Substitutions in a nanobody against a calcium-binding protein

The target was a calcium-binding protein: MAYSTSNPPVLITQGIAGFRIWKYESVDAATLVRVSGYFTNGWQLGMRANDIVFVTDTDSSNGTTIHTVNSASSSGVDLTDGLAVGTTDTD

The starting nanobody, numbered sequentially along the chain, was: EVQLVESGGGVVQPGGSLRLSCAASGSIESINASAWYRQAPGKQRELVALIDYYGYTDSADSVKGRFTISRVNAKDTVYLQMNSLRPEDTALYYCYMLIKSSGGYYHYWGQGTLVTVSS

Predicted starting complex, target first:
Amino acid sequence: MAYSTSNPPVLITQGIAGFRIWKYESVDAATLVRVSGYFTNGWQLGMRANDIVFVTDTDSSNGTTIHTVNSASSSGVDLTDGLAVGTTDTD
Amino acid sequence: EVQLVESGGGVVQPGGSLRLSCAASGSIESINASAWYRQAPGKQRELVALIDYYGYTDSADSVKGRFTISRVNAKDTVYLQMNSLRPEDTALYYCYMLIKSSGGYYHYWGQGTLVTVSS
């Protein structure tokens, strides 16, 4: 399902030193989630440049990617391309 | 306001091909992303393929090598070429666009076109 304000990214840290970490889960691929404007209310939620966003694709074998907020303004939020989290579980 | 109109769905035998199309009309400054989603009965809607503003494409692992997304910018139209269709591809297929217009970015959906793959 594409972005809905009823499934927003969720802040998982206190905003210490102007730095925040967010979690977002969706069936959408990270390659869509990172497109500028995808989080239509990201600025209003408090997203700012250099925040970290964990994006989990709930229907992909890649699972989770880690992104930096590349830019944020009231007109849109853009994420970097992201870094895939490894899927090997040895524990 | 923007409207998306899908076409191209139908019934096809396994191994067959279909091409879906989706045309946008209305006030459009830019189309930042276009995609096709699908929803089988009893399942969540899933992303099938996307194309971004710069032409980068991606697709779900289950359809890689079989489905190709493309667009014609002069027509504000996105296509999904579906080859080597399998019964598990049976679903209602939805067009999606992330569109910039005055006032911001908006997510638009088509009403869906049914694809049935059966012998």

All structures and effects on binding described here were computed, not measured.

The first candidate changed the binder's S to T at position 34, Y to E at 56 and Y to F at 105. S34 had no steady contact, Y56 rested on target T31, and Y105 lay against target G37 and S75. The combination was predicted to be advantageous and became the working design. Neither T34 nor E56 held a contact, but F105 added target S36 and G76. Losing the hydroxyl may have let the ring settle against these small residues, though any of the substitutions could have contributed.

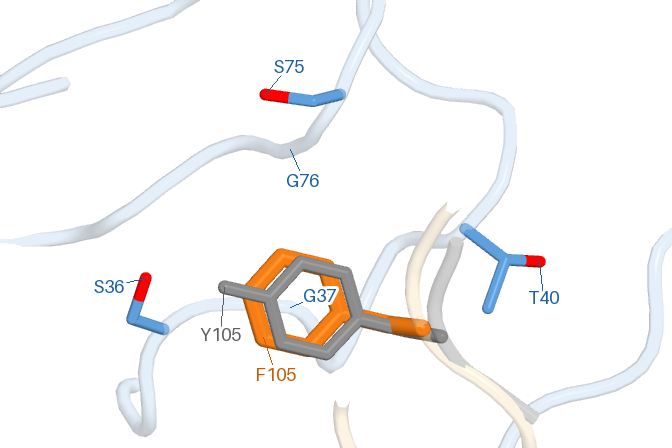
Y to F at position 105 near target S36, G37, S75 and G76, with the old side chain gray, the new one orange and the target blue. In every panel, a dashed line is a polar contact in that particular model; the text follows the consensus of the predictions, so the two can differ.

Next came L to V at position 98 and F to R at 105, both in CDR3. L98 had touched target V35, G37 and Y38, beside the patch under F105. This candidate ranked far lower and could not be placed confidently on the target. A shorter aliphatic group and a flexible cation probably covered this uncharged surface poorly.

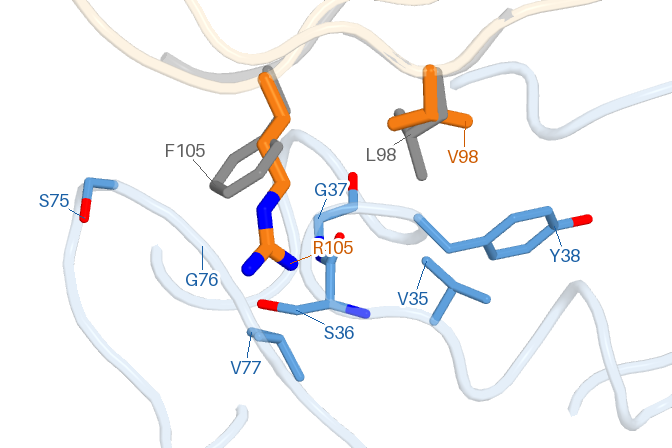
F to R at 105 and L to V at 98, overlaid on the earlier pose near target V35, G37, Y38 and S75.

N to I at position 32 was paired with F to T at 105. The asparagine had hydrogen-bonded to the backbone of target S36, a residue the phenylalanine also touched. Predicted binding was much weaker, with no reliable binding mode. Isoleucine's side chain cannot make that bond, and threonine offers far less surface than a ring, so either could have been responsible.

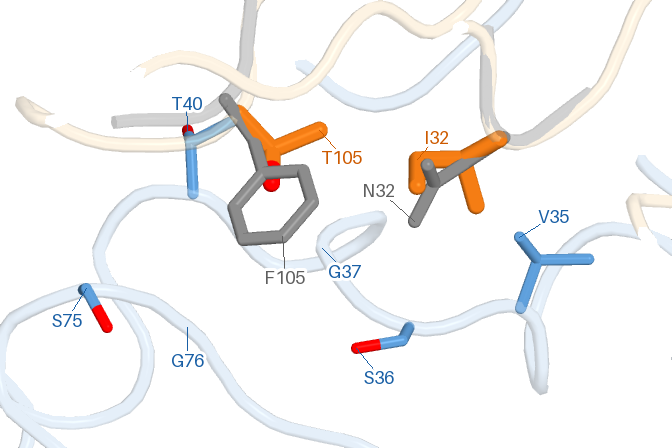
F to T at 105 and N to I at 32, overlaid on the earlier pose near target V35, S36 and G37.

A to V at position 33 and L to F at 98 enlarged two side chains that both met target V35. The pair was predicted to be very damaging. The complex was left uncertain, but crowding around V35 was a plausible cause.

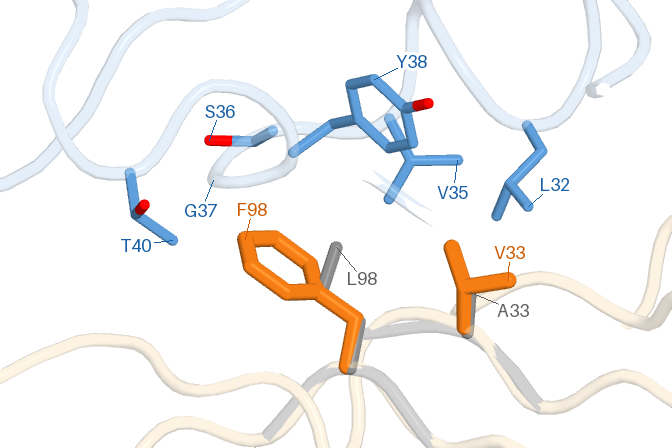
L to F at 98 and A to V at 33, overlaid on the earlier pose near target L32, V35 and Y38.

Another candidate combined Y to F at position 96, L to G at 98 and F to Y at 105. Y96 had sat against target A2 and L32, while the other two covered the target loop around G37. It came out far behind in the prediction, without a dependable pose. Glycine removed a whole hydrophobic side chain, a likely cost that could not be separated from the others.

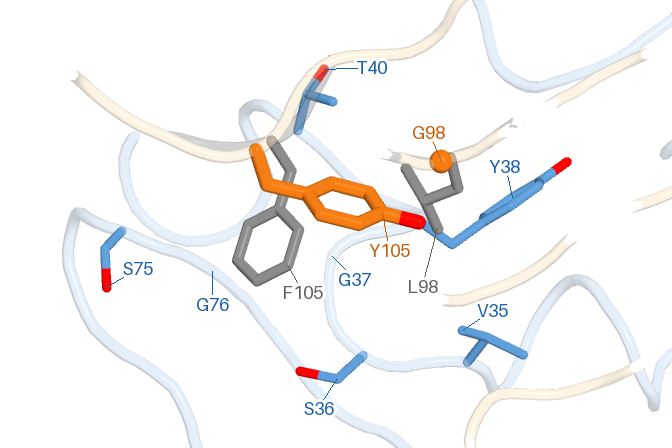
F to Y at 105 and L to G at 98, overlaid on the earlier pose near target V35, G37, Y38 and S75.

N to Y at position 32, L to I at 98 and H to E at 107 followed. N32 and H107 had hydrogen-bonded to the target backbone at S36 and Y38, respectively, and L98 lay on the same loop. The set was predicted to be very harmful, and no clear arrangement emerged. Disturbing both backbone bonds could explain this, so little could be concluded about isoleucine itself.

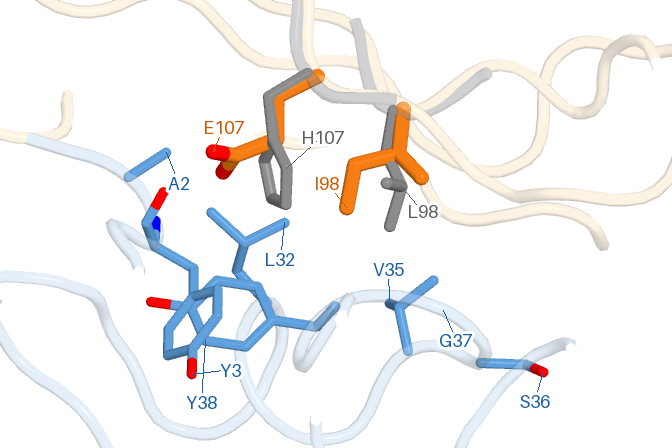
H to E at 107 and L to I at 98, overlaid on the earlier pose near target Y3, V35 and Y38.

The next substitutions were A to Y at position 33, Y to W at 96 and F to Y at 105. The old residues had touched target V35, the A2 and L32 pair, and the patch around G37, respectively. The candidate ranked far lower, its placement unresolved. All three added bulk, and tyrosine in an alanine's space seemed the hardest to accommodate.

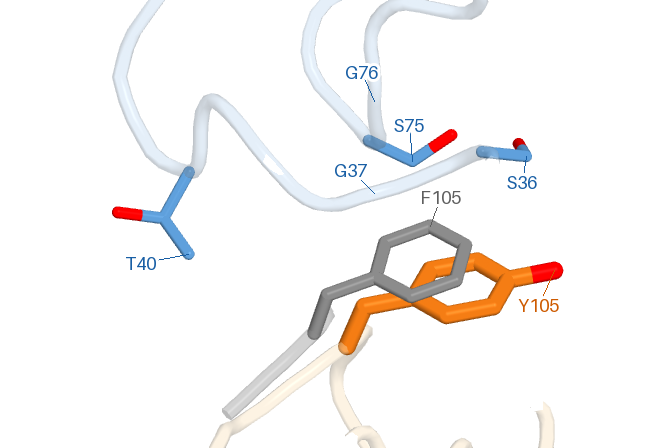
F to Y at 105, overlaid on the earlier pose near target S36, G37, S75 and G76.

D to N at position 58 came with H to V at 107. D58 had hydrogen-bonded to target T31, and H107 had lain against target Y3 and Y38. This candidate was predicted to bind much more weakly and gave no trustworthy contacts. Valine lacks histidine's ring and hydrogen-bonding nitrogens, and asparagine may have been a poorer partner for T31.

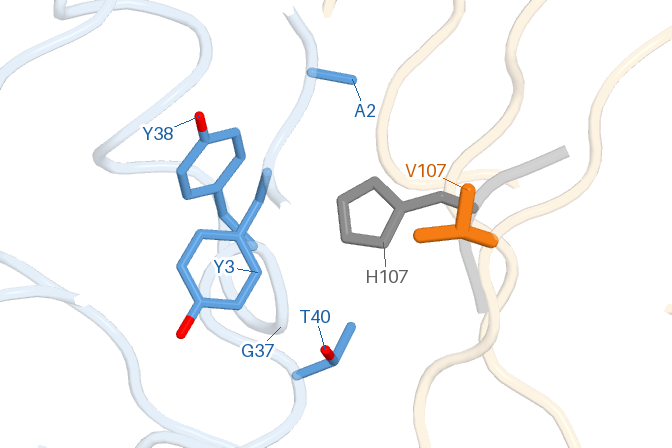
H to V at 107 near target Y3, G37 and Y38.

S to R at position 30 altered a CDR1 residue with no steady target contact. It was predicted to be tolerated, ranking about level, and was not kept. Arginine found no lasting partner either, suggesting a site outside the interface, and the loss of a contact between binder W109 and target M1 had no evident cost.

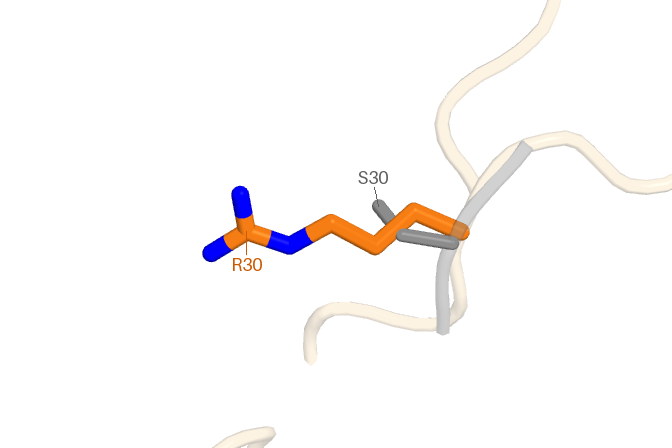
S to R at 30, with no target residue close enough to draw.

D to M at position 52, L to T at 98 and F to T at 105 were then combined. D52 had only grazed target V35, whereas L98 and F105 both pressed against target G37. The prediction put this candidate far behind, with no settled pose. Two small polar side chains probably could not replace the hydrophobic cover over that loop.

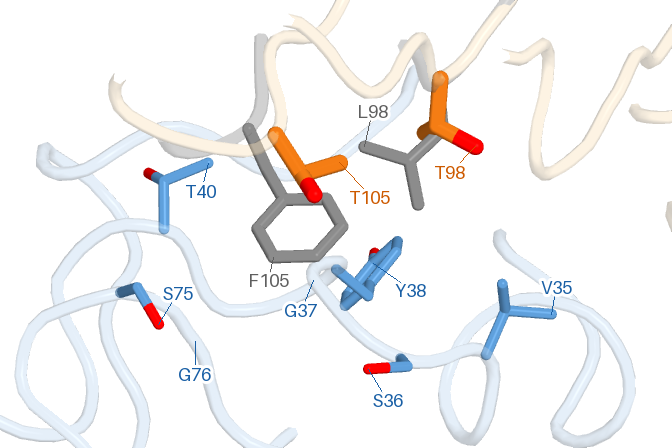
F to T at 105 and L to T at 98, overlaid on the earlier pose near target V35, G37, Y38 and S75.

A to V at position 33 was tried with D to G at 58, replacing residues that met target V35 and T31, respectively. The pair was predicted to be strongly damaging, and the binding geometry was uncertain. Glycine could not keep the side-chain bond to T31, and valine may have been too bulky beside V35.

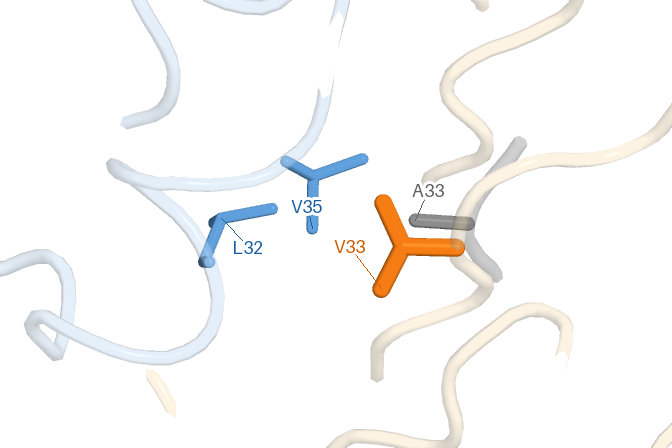
A to V at 33 near target L32 and V35.

L to I at position 98 was combined with S to Y at 102. The leucine had touched target V35, G37 and Y38, while the serine had no steady partner. This candidate was predicted to bind much more tightly, and both substitutions entered the working design. I98 lay against target G37 and Y38, and Y102 made no lasting contact. Elsewhere, binder Y37 reached target A2, binder L47 reached target L32, and H107 gained a hydrogen bond to the backbone of target G37. Contacts from H107 to target Y3 and from W109 to target M1 were lost. Isoleucine's branching may have reseated the interface, though an indirect effect of Y102 on CDR3 was also possible.

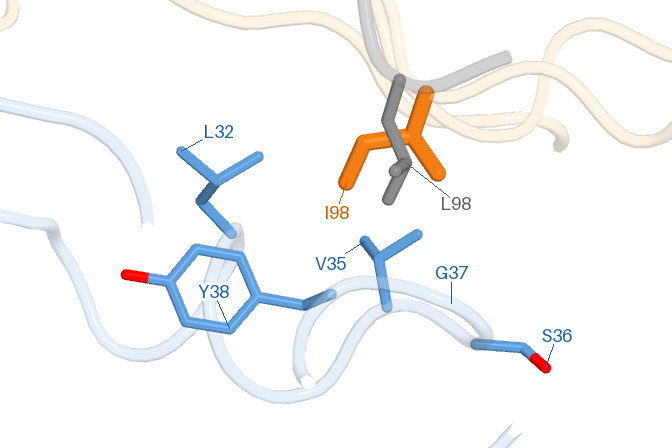
L to I at 98 near target V35, G37 and Y38.

A to S at position 33 and G to E at 104 changed one residue resting on target V35 and another just brushing target S75. The result ranked far lower and lacked a convincing pose. A hydroxyl may have suited the nonpolar V35 poorly, or CDR3 may have needed glycine's backbone freedom.

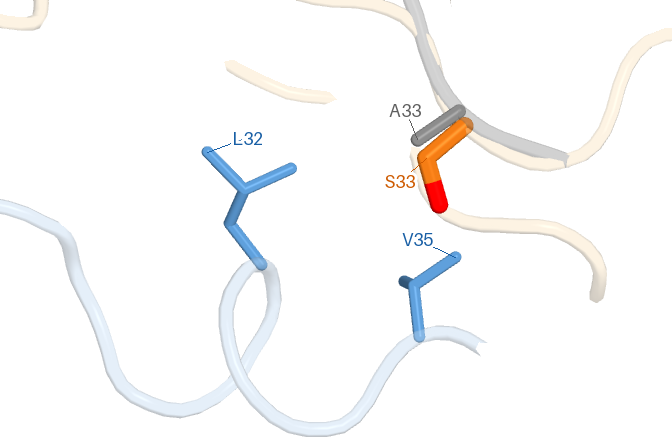
A to S at 33, overlaid on the earlier pose near target L32 and V35.

Y to W at position 96 was then made alone, where tyrosine had touched target A2 and L32. It was predicted to be helpful and was carried forward. Tryptophan kept both partners and reached target Y38, while binder Y37 gained packing against target D28 and H107 regained target Y3. The larger ring probably filled hydrophobic space that tyrosine had left open. The earlier setback involving W96 therefore likely reflected its companion substitutions or the different background.

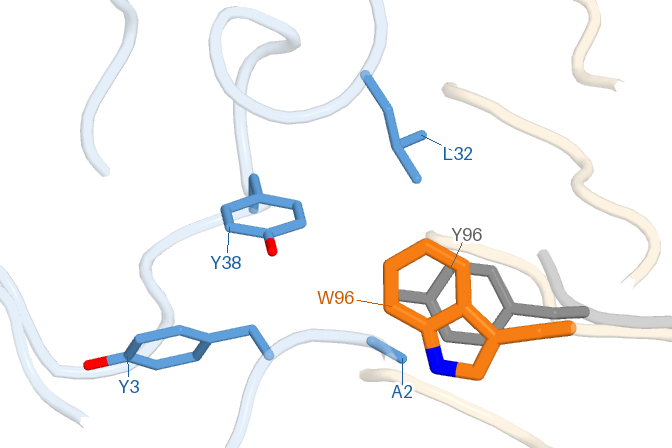
Y to W at 96 near target A2, L32 and Y38.

I to L at position 98 and F to Y at 105 restored two starting residues. By now I98 touched target V35, G37 and Y38, and F105 touched target S36, G37 and G76. The candidate came out far behind in the prediction. Leucine kept the same partners, but tyrosine lost G76, binder Y37 lost a hydrogen bond to the backbone of target A2, and D58 let go of target T31. Small differences in CDR3 shape appeared to shift distant parts of the interface.

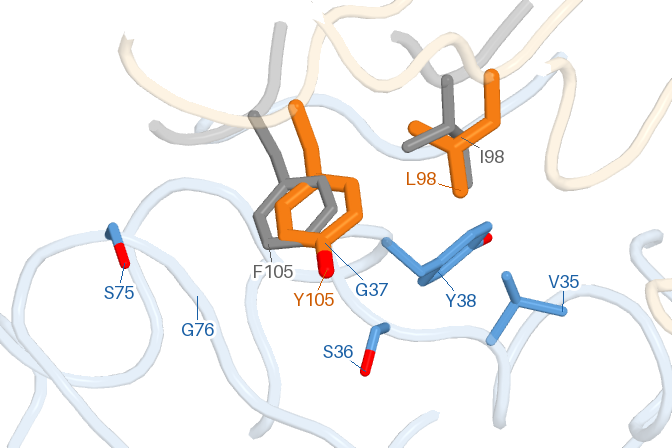
F to Y at 105 and I to L at 98 near target V35, G37, Y38 and G76.

N to T at position 32 accompanied I to Q at 98. The asparagine now only skimmed target V35 and S36, while the isoleucine covered target V35, G37 and Y38. The pair was predicted to be very harmful, leaving the binder's placement in doubt. A polar amide on that largely nonpolar patch seemed the likelier cause, though threonine could have contributed.

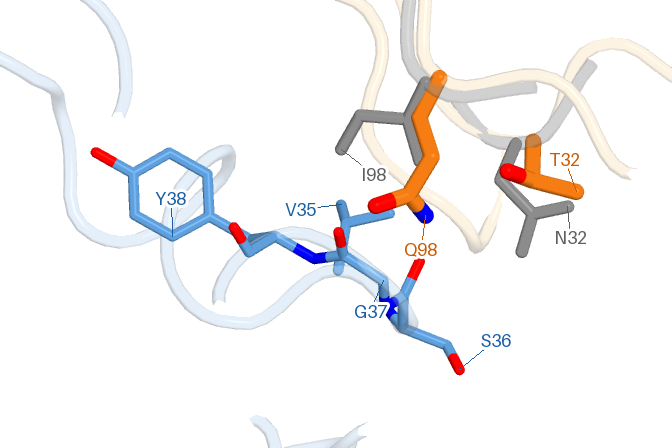
I to Q at 98 and N to T at 32, overlaid on the earlier pose near target V35, S36, G37 and Y38.

W to Y at position 96 was tried together with I to L at 98 and F to Y at 105. W96 had bridged target A2, L32 and Y38, with the other two flanking target G37. Much weaker binding was predicted. Y96 did not reach Y38, although L98 kept its partners and Y105 gained a hydrogen bond to target S36 and contact with S75. Binder Y37 and H107 lost their bonds to the target backbone at A2 and G37, and L47 parted from target L32. The new hydrogen bond apparently could not offset a poorer overall fit.

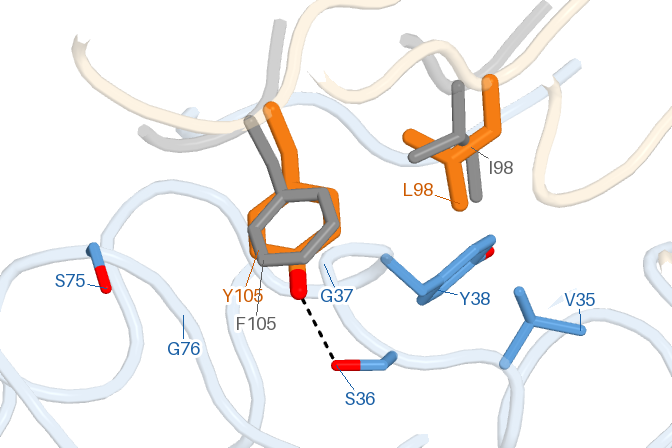
F to Y at 105 and I to L at 98 near target S36, G37, Y38 and S75.

The best design carried T34, E56, W96, I98, Y102 and F105. It ranked far higher than the start, with moderate confidence in its predicted interface, and its sequence was: EVQLVESGGGVVQPGGSLRLSCAASGSIESINATAWYRQAPGKQRELVALIDYYGETDSADSVKGRFTISRVNAKDTVYLQMNSLRPEDTALYYCWMIIKSYGGFYHYWGQGTLVTVSS

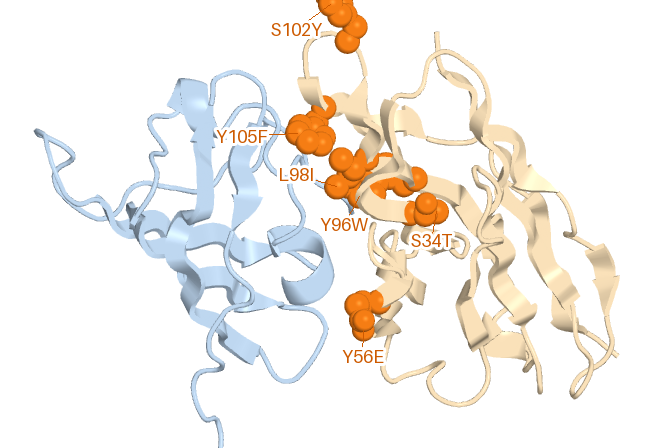
The final complex, with the target pale blue, the binder pale orange and the side chains that differ from the start as orange spheres.

The predictions favored close hydrophobic cover from CDR3 over target L32 and the loop from V35 to Y38. That meant a large aromatic at binder position 96, isoleucine at 98 and phenylalanine at 105, although only the benefit of W96 was isolated. The preferred design also kept a small alanine at 33 against target V35, H107 bonded to the target backbone at G37 and Y38, and D58 bonded to target T31. Binder Y37, L47, L50 and W109 completed the interface over the target's N-terminus and the stretch from D28 to L32. Judged from combined substitutions, the predictions disfavored extra bulk or polarity at 33, smaller, polar or aromatic residues at 98, polar or charged groups at 105, and replacing D58 or H107.